Q: The target is a DUF4351 domain-containing protein from unclassified Leptolyngbyaceae, possibly just one domain of it: MEIRTSWGEQATRAALPIPQGSLILRQLKRRVGEVPEPLVERIEELPIDQLEALGEDLLDFSSTTDLERWLVTNYQ

The starting antibody Fv, numbered sequentially along each chain, is: VH: QVQLVQSGAEVKKPGASVKVSCKAFGYTFTSYSIHWVRQAPGQGLEWVGWINPRNGRTRYAQKFQGRVTMTRDTSISTAYMELSRLRSDDTAVYYCARSTPFKNLAFDSWGQGTMVTVSS VL: DIQMTQSPSSVSASVGDRVTIACQASQYIRNGLNWYQQRPGKAPQLLIYAASNLQSGVPSRFSGSGSGTDFTLTINSLQPEDFATYYCQQDDNLPFTFGGGTKLEIK

In silico complex, binder last:
């Protein structure tokens, strides 16, 4: 017997997507400080697989220069 | 120690293709970018292109677009460059080199080079 | 594409001399400039990255300076093993591009 409960609705609402760029930007700010707006715009345009790669690599960033170099090798 | 070992010299006729391999040792292959750089006899260095071994993404210098294909096989830590429709001015030593993905993009390790000679 | 202009194209010098090699980018490249040494018959080897950082294992007689568009490589006390060709290379934008090279001949 399938359970048809409000769990499905709550799970759906709890699973509402958070923009991936917004999570990455918060993590970047912790690692490198303020991210210039032009770079914010470029990050928000990245496809999901590149955002996931950035999320892994940013753990080793020391400055926004690292982010800029990352974008050179991973841009589109 | 970090090492890139390339396949042996090739002699080709105009119009043929060549595929050069570059096997990586001593580091995590998918954590570094692989670049291909060529040098005609007595000449300088020319960047051919780049591959990200993690996902297979590539970028090529415009003059090689349509003639070069870079691939990799992560199961054997090997990168490949194939150059098609060869001409005599493709005669060069072809190097593979690695760089970090972001800390600096310098080529900190190079293969020994593969001489490709194109002659009729 | 960013053009890299390297000068001189060749230089002869004696052991113990100070040699400088210039590299100029056709546009602003921040500090995205690398220097390589290539001995005859060998692959290039990294000397300097990010304009001024000495690669591990490279003798301290080598140094790099500059930013923006104008860069130099300096060898302060030339040794016989420094006979080689030197290349600058920018890594600020794709495609990566090299200077034309400087052949250093030891008298």
């Amino acid at each position: 017997m399938e359970i048809r409960t409000s769990w499905g609705e709550q799970a759906t609402r709890a699973a509402l997507p958070i923009p991936q760029g917004s999570l990455i930007l918060r993590q970047l700010k912790r690692r490198v400080g303020e991210v210039p707006e032009p770079l914010v715009e470029r990050i928000e345009e990245l496809p999901i697989d590149q955002l996931e790669a950035l999320g892994e690599d940013l753990l080793d960033f020391s400055s926004t220069t690292d982010l800029e170099r990352w974008l050179v090798t991973n841009y589109q | 120690q970090v090492q890139l070992v390339q396949s042996g010299a090739e002699v080709k006729k105009p119009g043929a293709s060549v595929k050069v391999s570059c096997k990586a040792f001593g580091y995590t292959f998918t954590s570094y970018s692989i670049h291909w750089v060529r040098q005609a006899p007595g000449q300088g260095l020319e960047w051919v292109g780049w591959i990200n071994p993690r996902n297979g993404r590539t970028r090529y210098a415009q003059k090689f677009q349509g003639r070069v294909t870079m691939t990799r096989d992560t199961s054997i830590s090997t990168a490949y460059m194939e150059l098609s429709r060869l001409r005599s001015d493709d005669t060069a030593v072809y190097y593979c080199a690695r760089s970090t993905p972001f800390k600096n993009l310098a080529f900190d390790s190079w293969g020994q080079g593969t001489m490709v000679t194109v002659s009729s | 594409d960013i053009q890299m202009t390297q000068s001189p194209s060749s230089v002869s010098a004696s052991v113990g001399d100070r040699v400088t090699i210039a590299c100029q980018a056709s546009q602003y490249i921040r500090n995205g400039l690398n220097w390589y040494q290539q001995r005859p018959g060998k692959a290039p080897q990294l000397l300097i990255y990010a304009a001024s950082n000495l690669q591990s294992g490279v003798p301290s007689r080598f140094s790099g300076s500059g930013s923006g568009t104008d860069f130099t490589l300096t060898i302060n006390s030339l040794q016989p093993e420094d006979f080689a060709t030197y290349y600058c290379q920018q890594d600020d934008n794709l495609p990566f591009t090299f200077g034309g090279g400087t052949k250093l001949e030891i008298k």

Where does it sit?

A: On a largely helical site, where the target's acidic E56, D57, D60 and D66 lie beside R69, W70, V72 and T73. All structures and binding effects here are computational judgments from a predicted interface, not measurements.

Q: With the start as the reference, what about heavy-chain K103T and light-chain D92Y?

A: K103 salt-bridges target D66 and hydrogen-bonds to D60, S62 and R69; D92 grazes target V72. The calculation disfavors this candidate. It has no reliable placement, but losing a positive charge among acids may hurt.

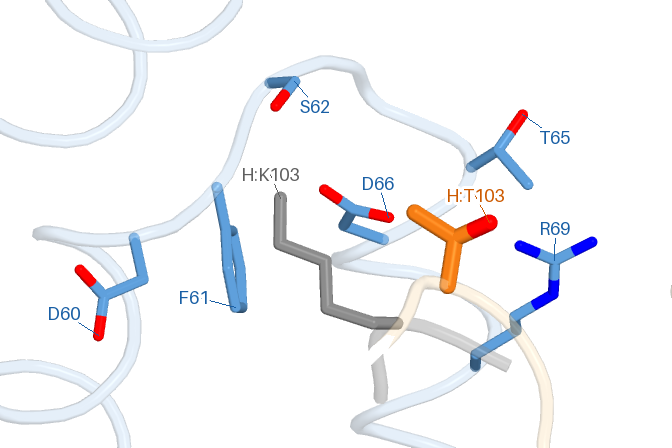
Heavy-chain K103T overlaid on the reference pose, with the old side chain gray, the new orange, and target residues including D60, S62 and D66 blue. Each close-up shows one of several predicted models, with close polar atoms joined by dashes; a bond that most other predictions lack is treated as absent in the text.

Q: And heavy-chain R59K with light-chain A50L?

A: R59 only brushes target Y75, and A50 target R69. The pair is strongly favored by the calculation and becomes the reference. K59 hydrogen-bonds to the target backbone at T73 and Y75 and rests against Q76, while L50 stays peripheral. Those bonds may explain the gain, though neither substitution is tested alone.

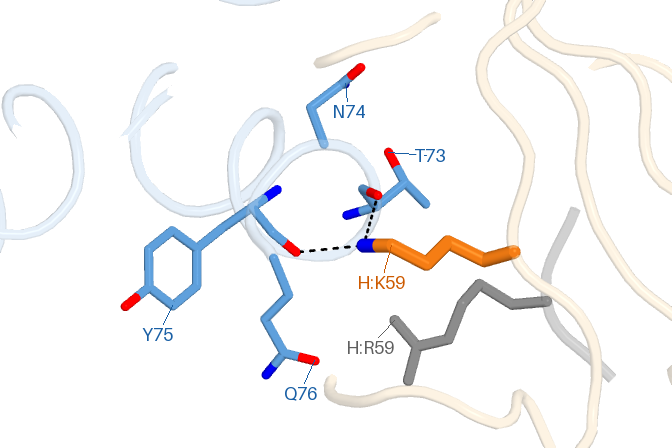
Heavy-chain R59K beside target T73, Y75 and Q76.

Q: What about heavy-chain R54N with light-chain L94N?

A: R54 forms salt bridges with target E56 and D57; L94 lies against target T73. This is strongly disfavored, with no dependable pose. Asparagine probably replaces neither the charge nor the nonpolar surface.

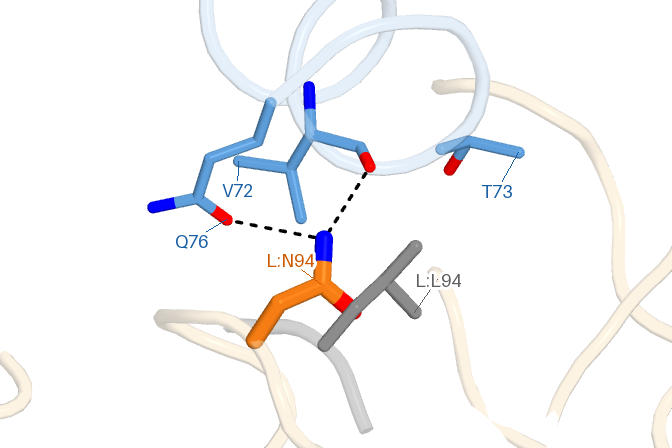
Light-chain L94N near target V72, T73 and Q76.

Q: Heavy-chain R54G and R57K?

A: R54 holds those same acids, while R57 pairs with target D49 and leans on Q50. The calculation strongly disfavors the candidate. Its geometry is uncertain, but glycine cannot keep R54's salt bridges, a likely cost.

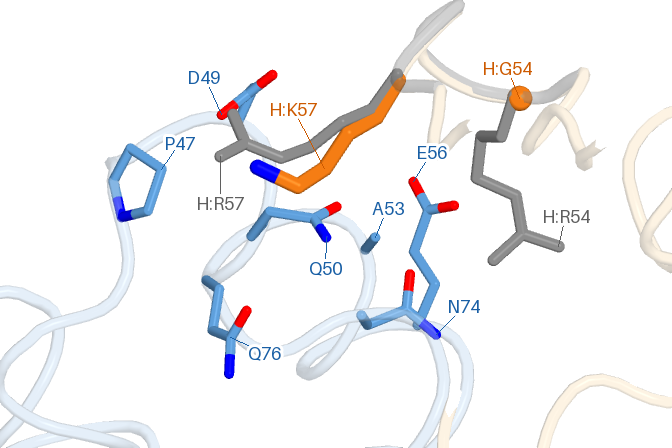
Heavy-chain R54G and R57K overlaid on the reference pose near target D49, Q50 and E56.

Q: Suppose heavy-chain R54N comes with N55H?

A: Next to R54's salt bridges, N55 hydrogen-bonds to target Q50 and the D49 backbone. The combination is disfavored. H55 keeps only the Q50 bond and N54 finds no lasting partner, again suggesting that the arginine matters.

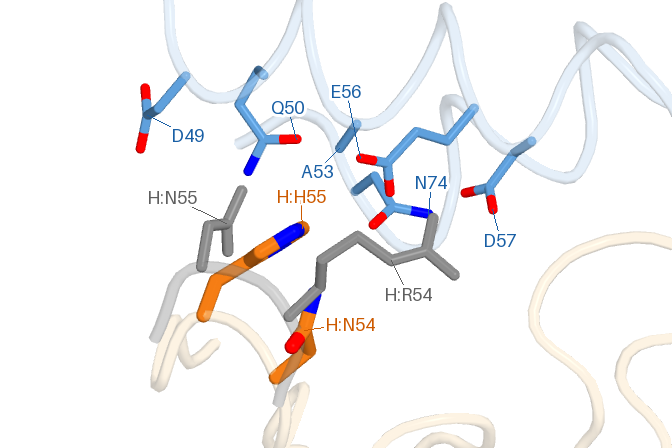
Heavy-chain R54N and N55H near target D49, Q50, E56 and D57.

Q: How do light-chain L50Q and L94F fare?

A: L50 skims target R69, and L94 meets target T73. They are strongly disfavored by the calculation. The glutamine remains marginal, F94 sits on target V72, and heavy-chain W50, R54 and N55 lose contacts. The larger ring may shift the binder.

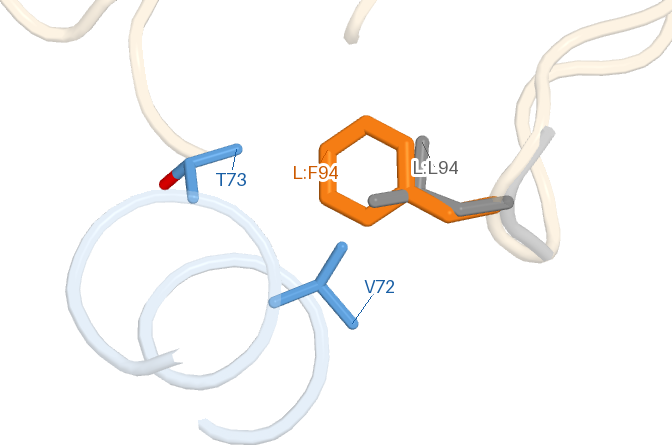
Light-chain L94F by target V72 and T73, with the old binder overlaid on the new pose.

Q: Heavy-chain K59G with light-chain F96Y?

A: K59 bonds to the target backbone at T73 and Y75; F96 covers target V72. The calculation strongly disfavors this pair and cannot place it confidently. Glycine lacks lysine's reach, and tyrosine's hydroxyl may suit the valine poorly.

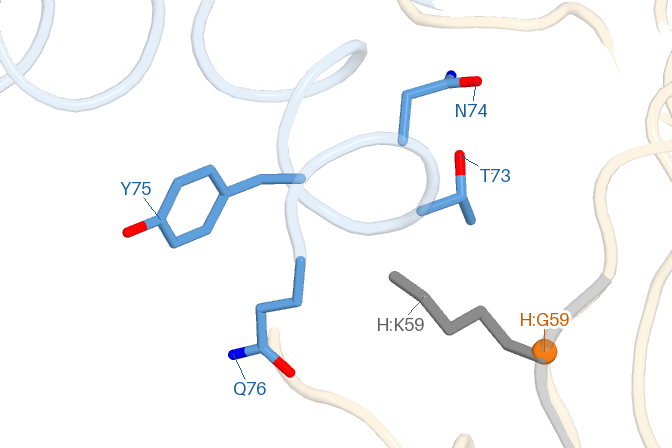
Heavy-chain K59G overlaid on the reference pose near target T73, Y75 and Q76.

Q: What of heavy-chain F102Y and K103H?

A: F102 nestles among target D57, D60, F61, D66 and W70, and both binder residues make backbone hydrogen bonds with R69. The candidate is strongly disfavored. Yet Y102 keeps the packing and bonds to D60, while H103 keeps its R69 bond, so the contacts leave the drop largely unexplained.

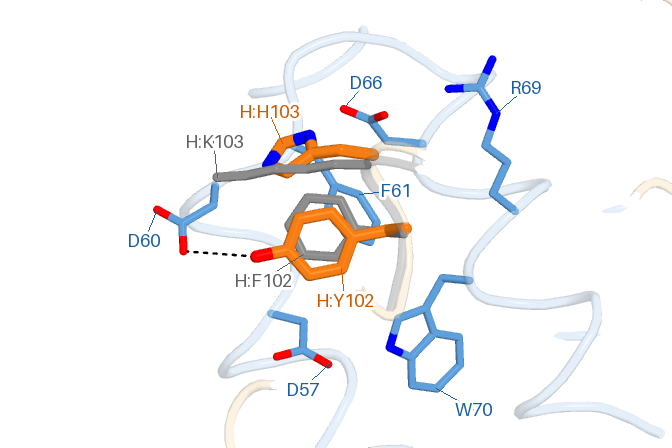
Heavy-chain F102Y and K103H among target D60, D66, R69 and W70.

Q: Light-chain L50A and D92N?

A: L50 and D92 just graze target R69 and V72, respectively. The calculation is about neutral, so the reference stays. Both replacements touch just as lightly. This hints that heavy-chain R59K mattered more than light-chain A50L earlier, though D92N clouds the comparison.

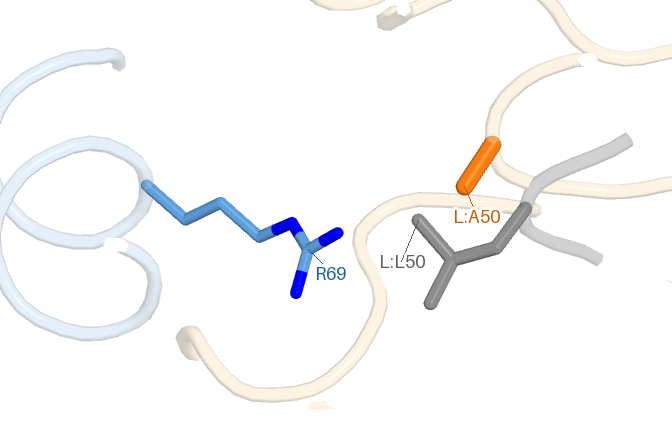
Light-chain L50A beside target R69.

Q: How about heavy-chain W50Q with F102K?

A: W50 lies across target T73 and N74, and F102 against the patch around target F61 and W70. The calculation strongly disfavors the change. The glutamine bonds to T73; K102 salt-bridges D60 but leaves F61, D66 and W70. New polar contacts apparently cannot repay lost aromatic packing.

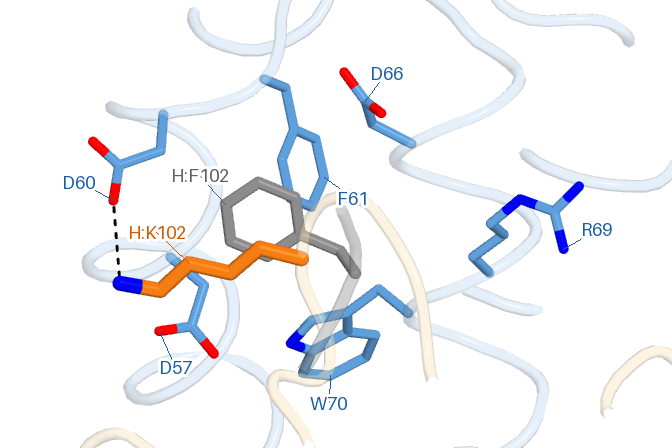
Heavy-chain F102K near target D60, F61 and W70.

Q: Heavy-chain K103E with light-chain N93S?

A: K103 has a backbone hydrogen bond with target R69, and N93 brushes target V72. This candidate is strongly disfavored and lacks a trustworthy pose. Glutamate is plausibly repelled by nearby target D66.

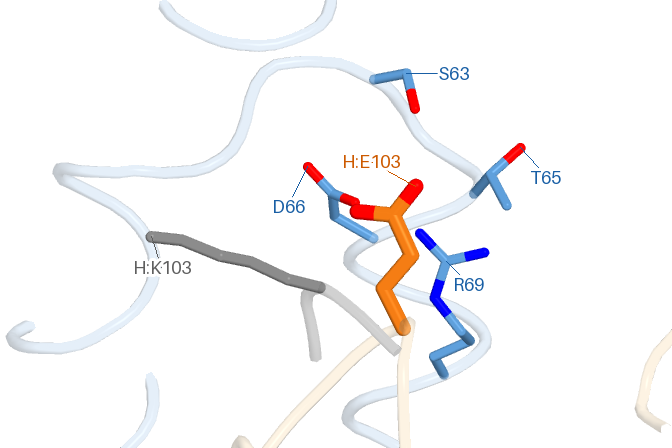
Heavy-chain K103E overlaid on the reference pose near target D66 and R69.

Q: And heavy-chain W50T with light-chain D91W?

A: W50 covers target T73 and N74; D91 scarcely reaches target V72. The calculation strongly disfavors them, leaving the placement unresolved. Threonine may be too small at one position, or tryptophan too bulky at the other.

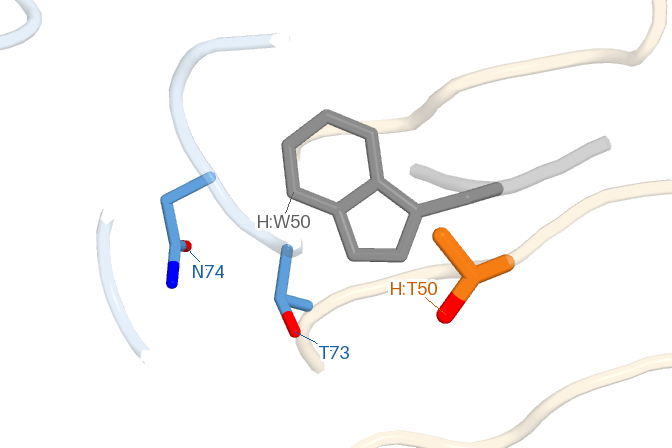
Heavy-chain W50T beside target T73 and N74.

Q: What happens with heavy-chain P101S and light-chain L50F?

A: P101 lightly touches target D57, R69 and W70, and L50 skims R69. The pair is strongly disfavored, without a settled pose. Such faint contacts explain little; proline may instead hold the loop's shape.

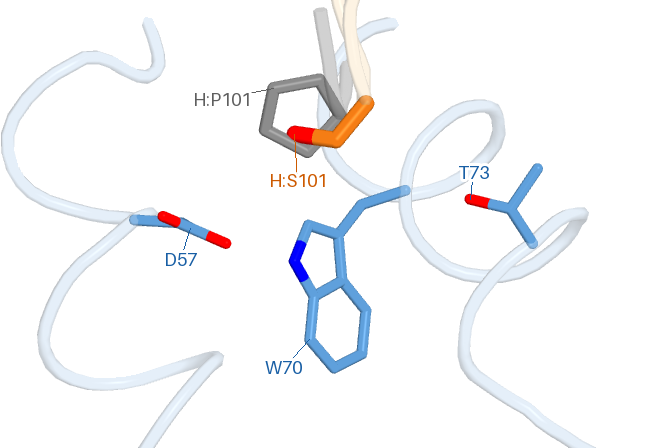
Heavy-chain P101S near target D57, W70 and T73.

Q: Heavy-chain R54L and L105Y?

A: R54 pairs with target E56 and D57, while L105 rests on target R69 and V72. The calculation strongly disfavors this candidate and gives no clear geometry. Leucine cannot form salt bridges, and tyrosine may crowd the helix.

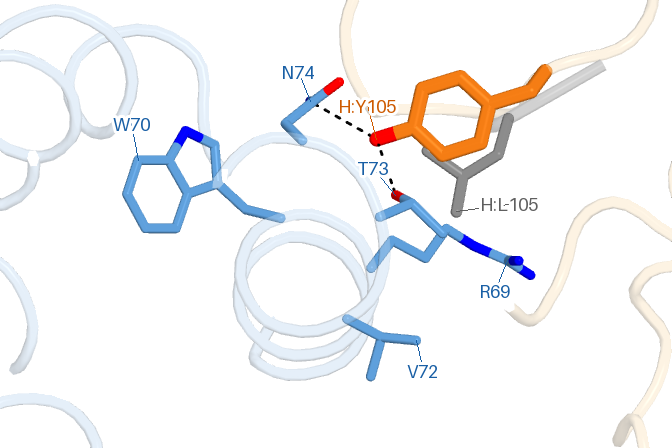
Heavy-chain L105Y near target R69, V72 and T73.

Q: What if heavy-chain F102Q accompanies L105F?

A: F102 occupies the target's F61 and W70 patch, with L105 alongside on R69 and V72. The result is strongly disfavored. No pose is convincing, so lost packing at 102 and excess bulk at 105 are only possibilities.

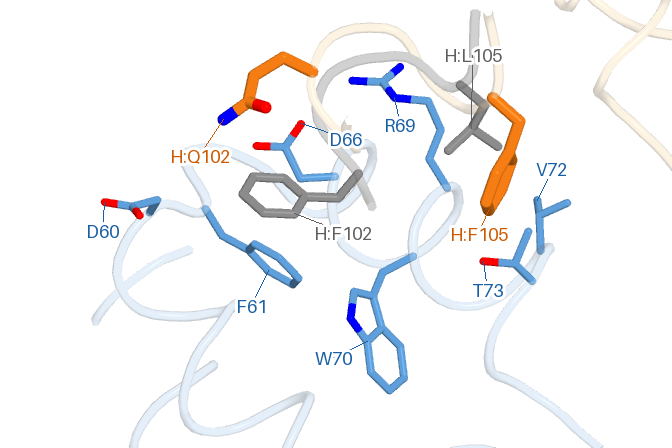
Heavy-chain F102Q and L105F overlaid on the reference pose near target F61, R69, W70 and V72.

Q: Heavy-chain K59R with light-chain G32Y?

A: K59 contacts target T73, Y75 and Q76; G32 has no consistent partner. The calculation favors this candidate, making it the reference. R59 keeps lysine's contacts, Y32 lies against target R69, and light-chain D91 now salt-bridges R69. The ring, a broad surface for arginine to rest on, is the likelier cause, though it is not isolated.

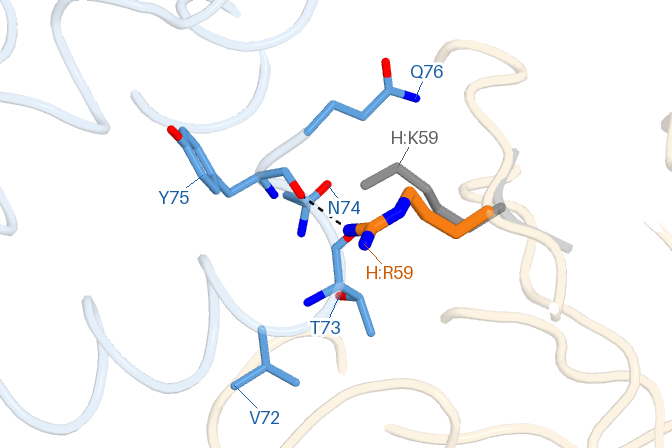
Heavy-chain K59R beside target T73, Y75 and Q76.

Q: How about heavy-chain R54G with light-chain D91N?

A: R54 salt-bridges target E56, as D91 does target R69. The substitutions are strongly disfavored. G54 makes no stable contact, and N91 holds R69 through hydrogen bonds alone. Losing either charge pair could be responsible.

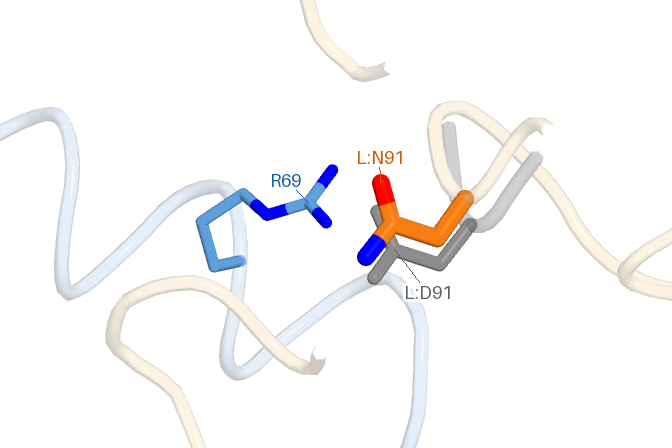
Light-chain D91N beside target R69.

Q: And heavy-chain N55R with P101W?

A: N55 bonds to target Q50, while P101 grazes target D57 and the helix around W70. The calculation strongly disfavors the pair. R55 bridges to target E56 and D57, and W101 meets D57, but heavy-chain R54 and R57 lose their salt bridges. The added arginine may compete with its neighbors.

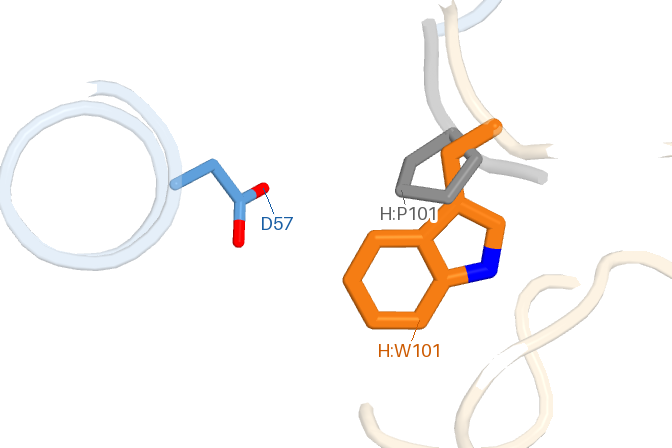
Heavy-chain P101W beside target D57.

Q: Which design ranks highest overall?

A: The one carrying light-chain G32Y and A50L, with heavy-chain 59 back to arginine. It is strongly favored over the start, and its predicted interface is moderately confident: VH: QVQLVQSGAEVKKPGASVKVSCKAFGYTFTSYSIHWVRQAPGQGLEWVGWINPRNGRTRYAQKFQGRVTMTRDTSISTAYMELSRLRSDDTAVYYCARSTPFKNLAFDSWGQGTMVTVSS VL: DIQMTQSPSSVSASVGDRVTIACQASQYIRNYLNWYQQRPGKAPQLLIYLASNLQSGVPSRFSGSGSGTDFTLTINSLQPEDFATYYCQQDDNLPFTFGGGTKLEIK

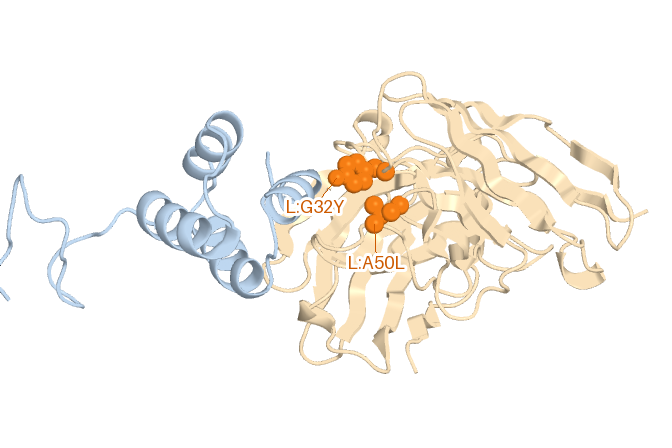
The final complex, target pale blue and binder pale orange, with side chains that differ from the start as orange spheres.

Q: What does this target want from a binder?

A: Substitutions come in pairs, so individual preferences are inferred. On the heavy chain, the predictions favor positive R54, R57 and K103 facing target E56, D49 and D66. They favor phenylalanine at 102 against target F61 and W70, tryptophan at 50 over T73, and leucine at 105 on R69 and V72. Lysine or arginine at heavy-chain 59 can reach the target backbone.

On the light chain, they favor aromatic Y32 and acidic D91 around target R69, with nonpolar L94 and F96 on target T73 and V72. They argue against removing these charges, making the aromatic anchors more polar, enlarging heavy-chain L105 or light-chain L94, or replacing heavy-chain P101, even when a substitution offers a new contact.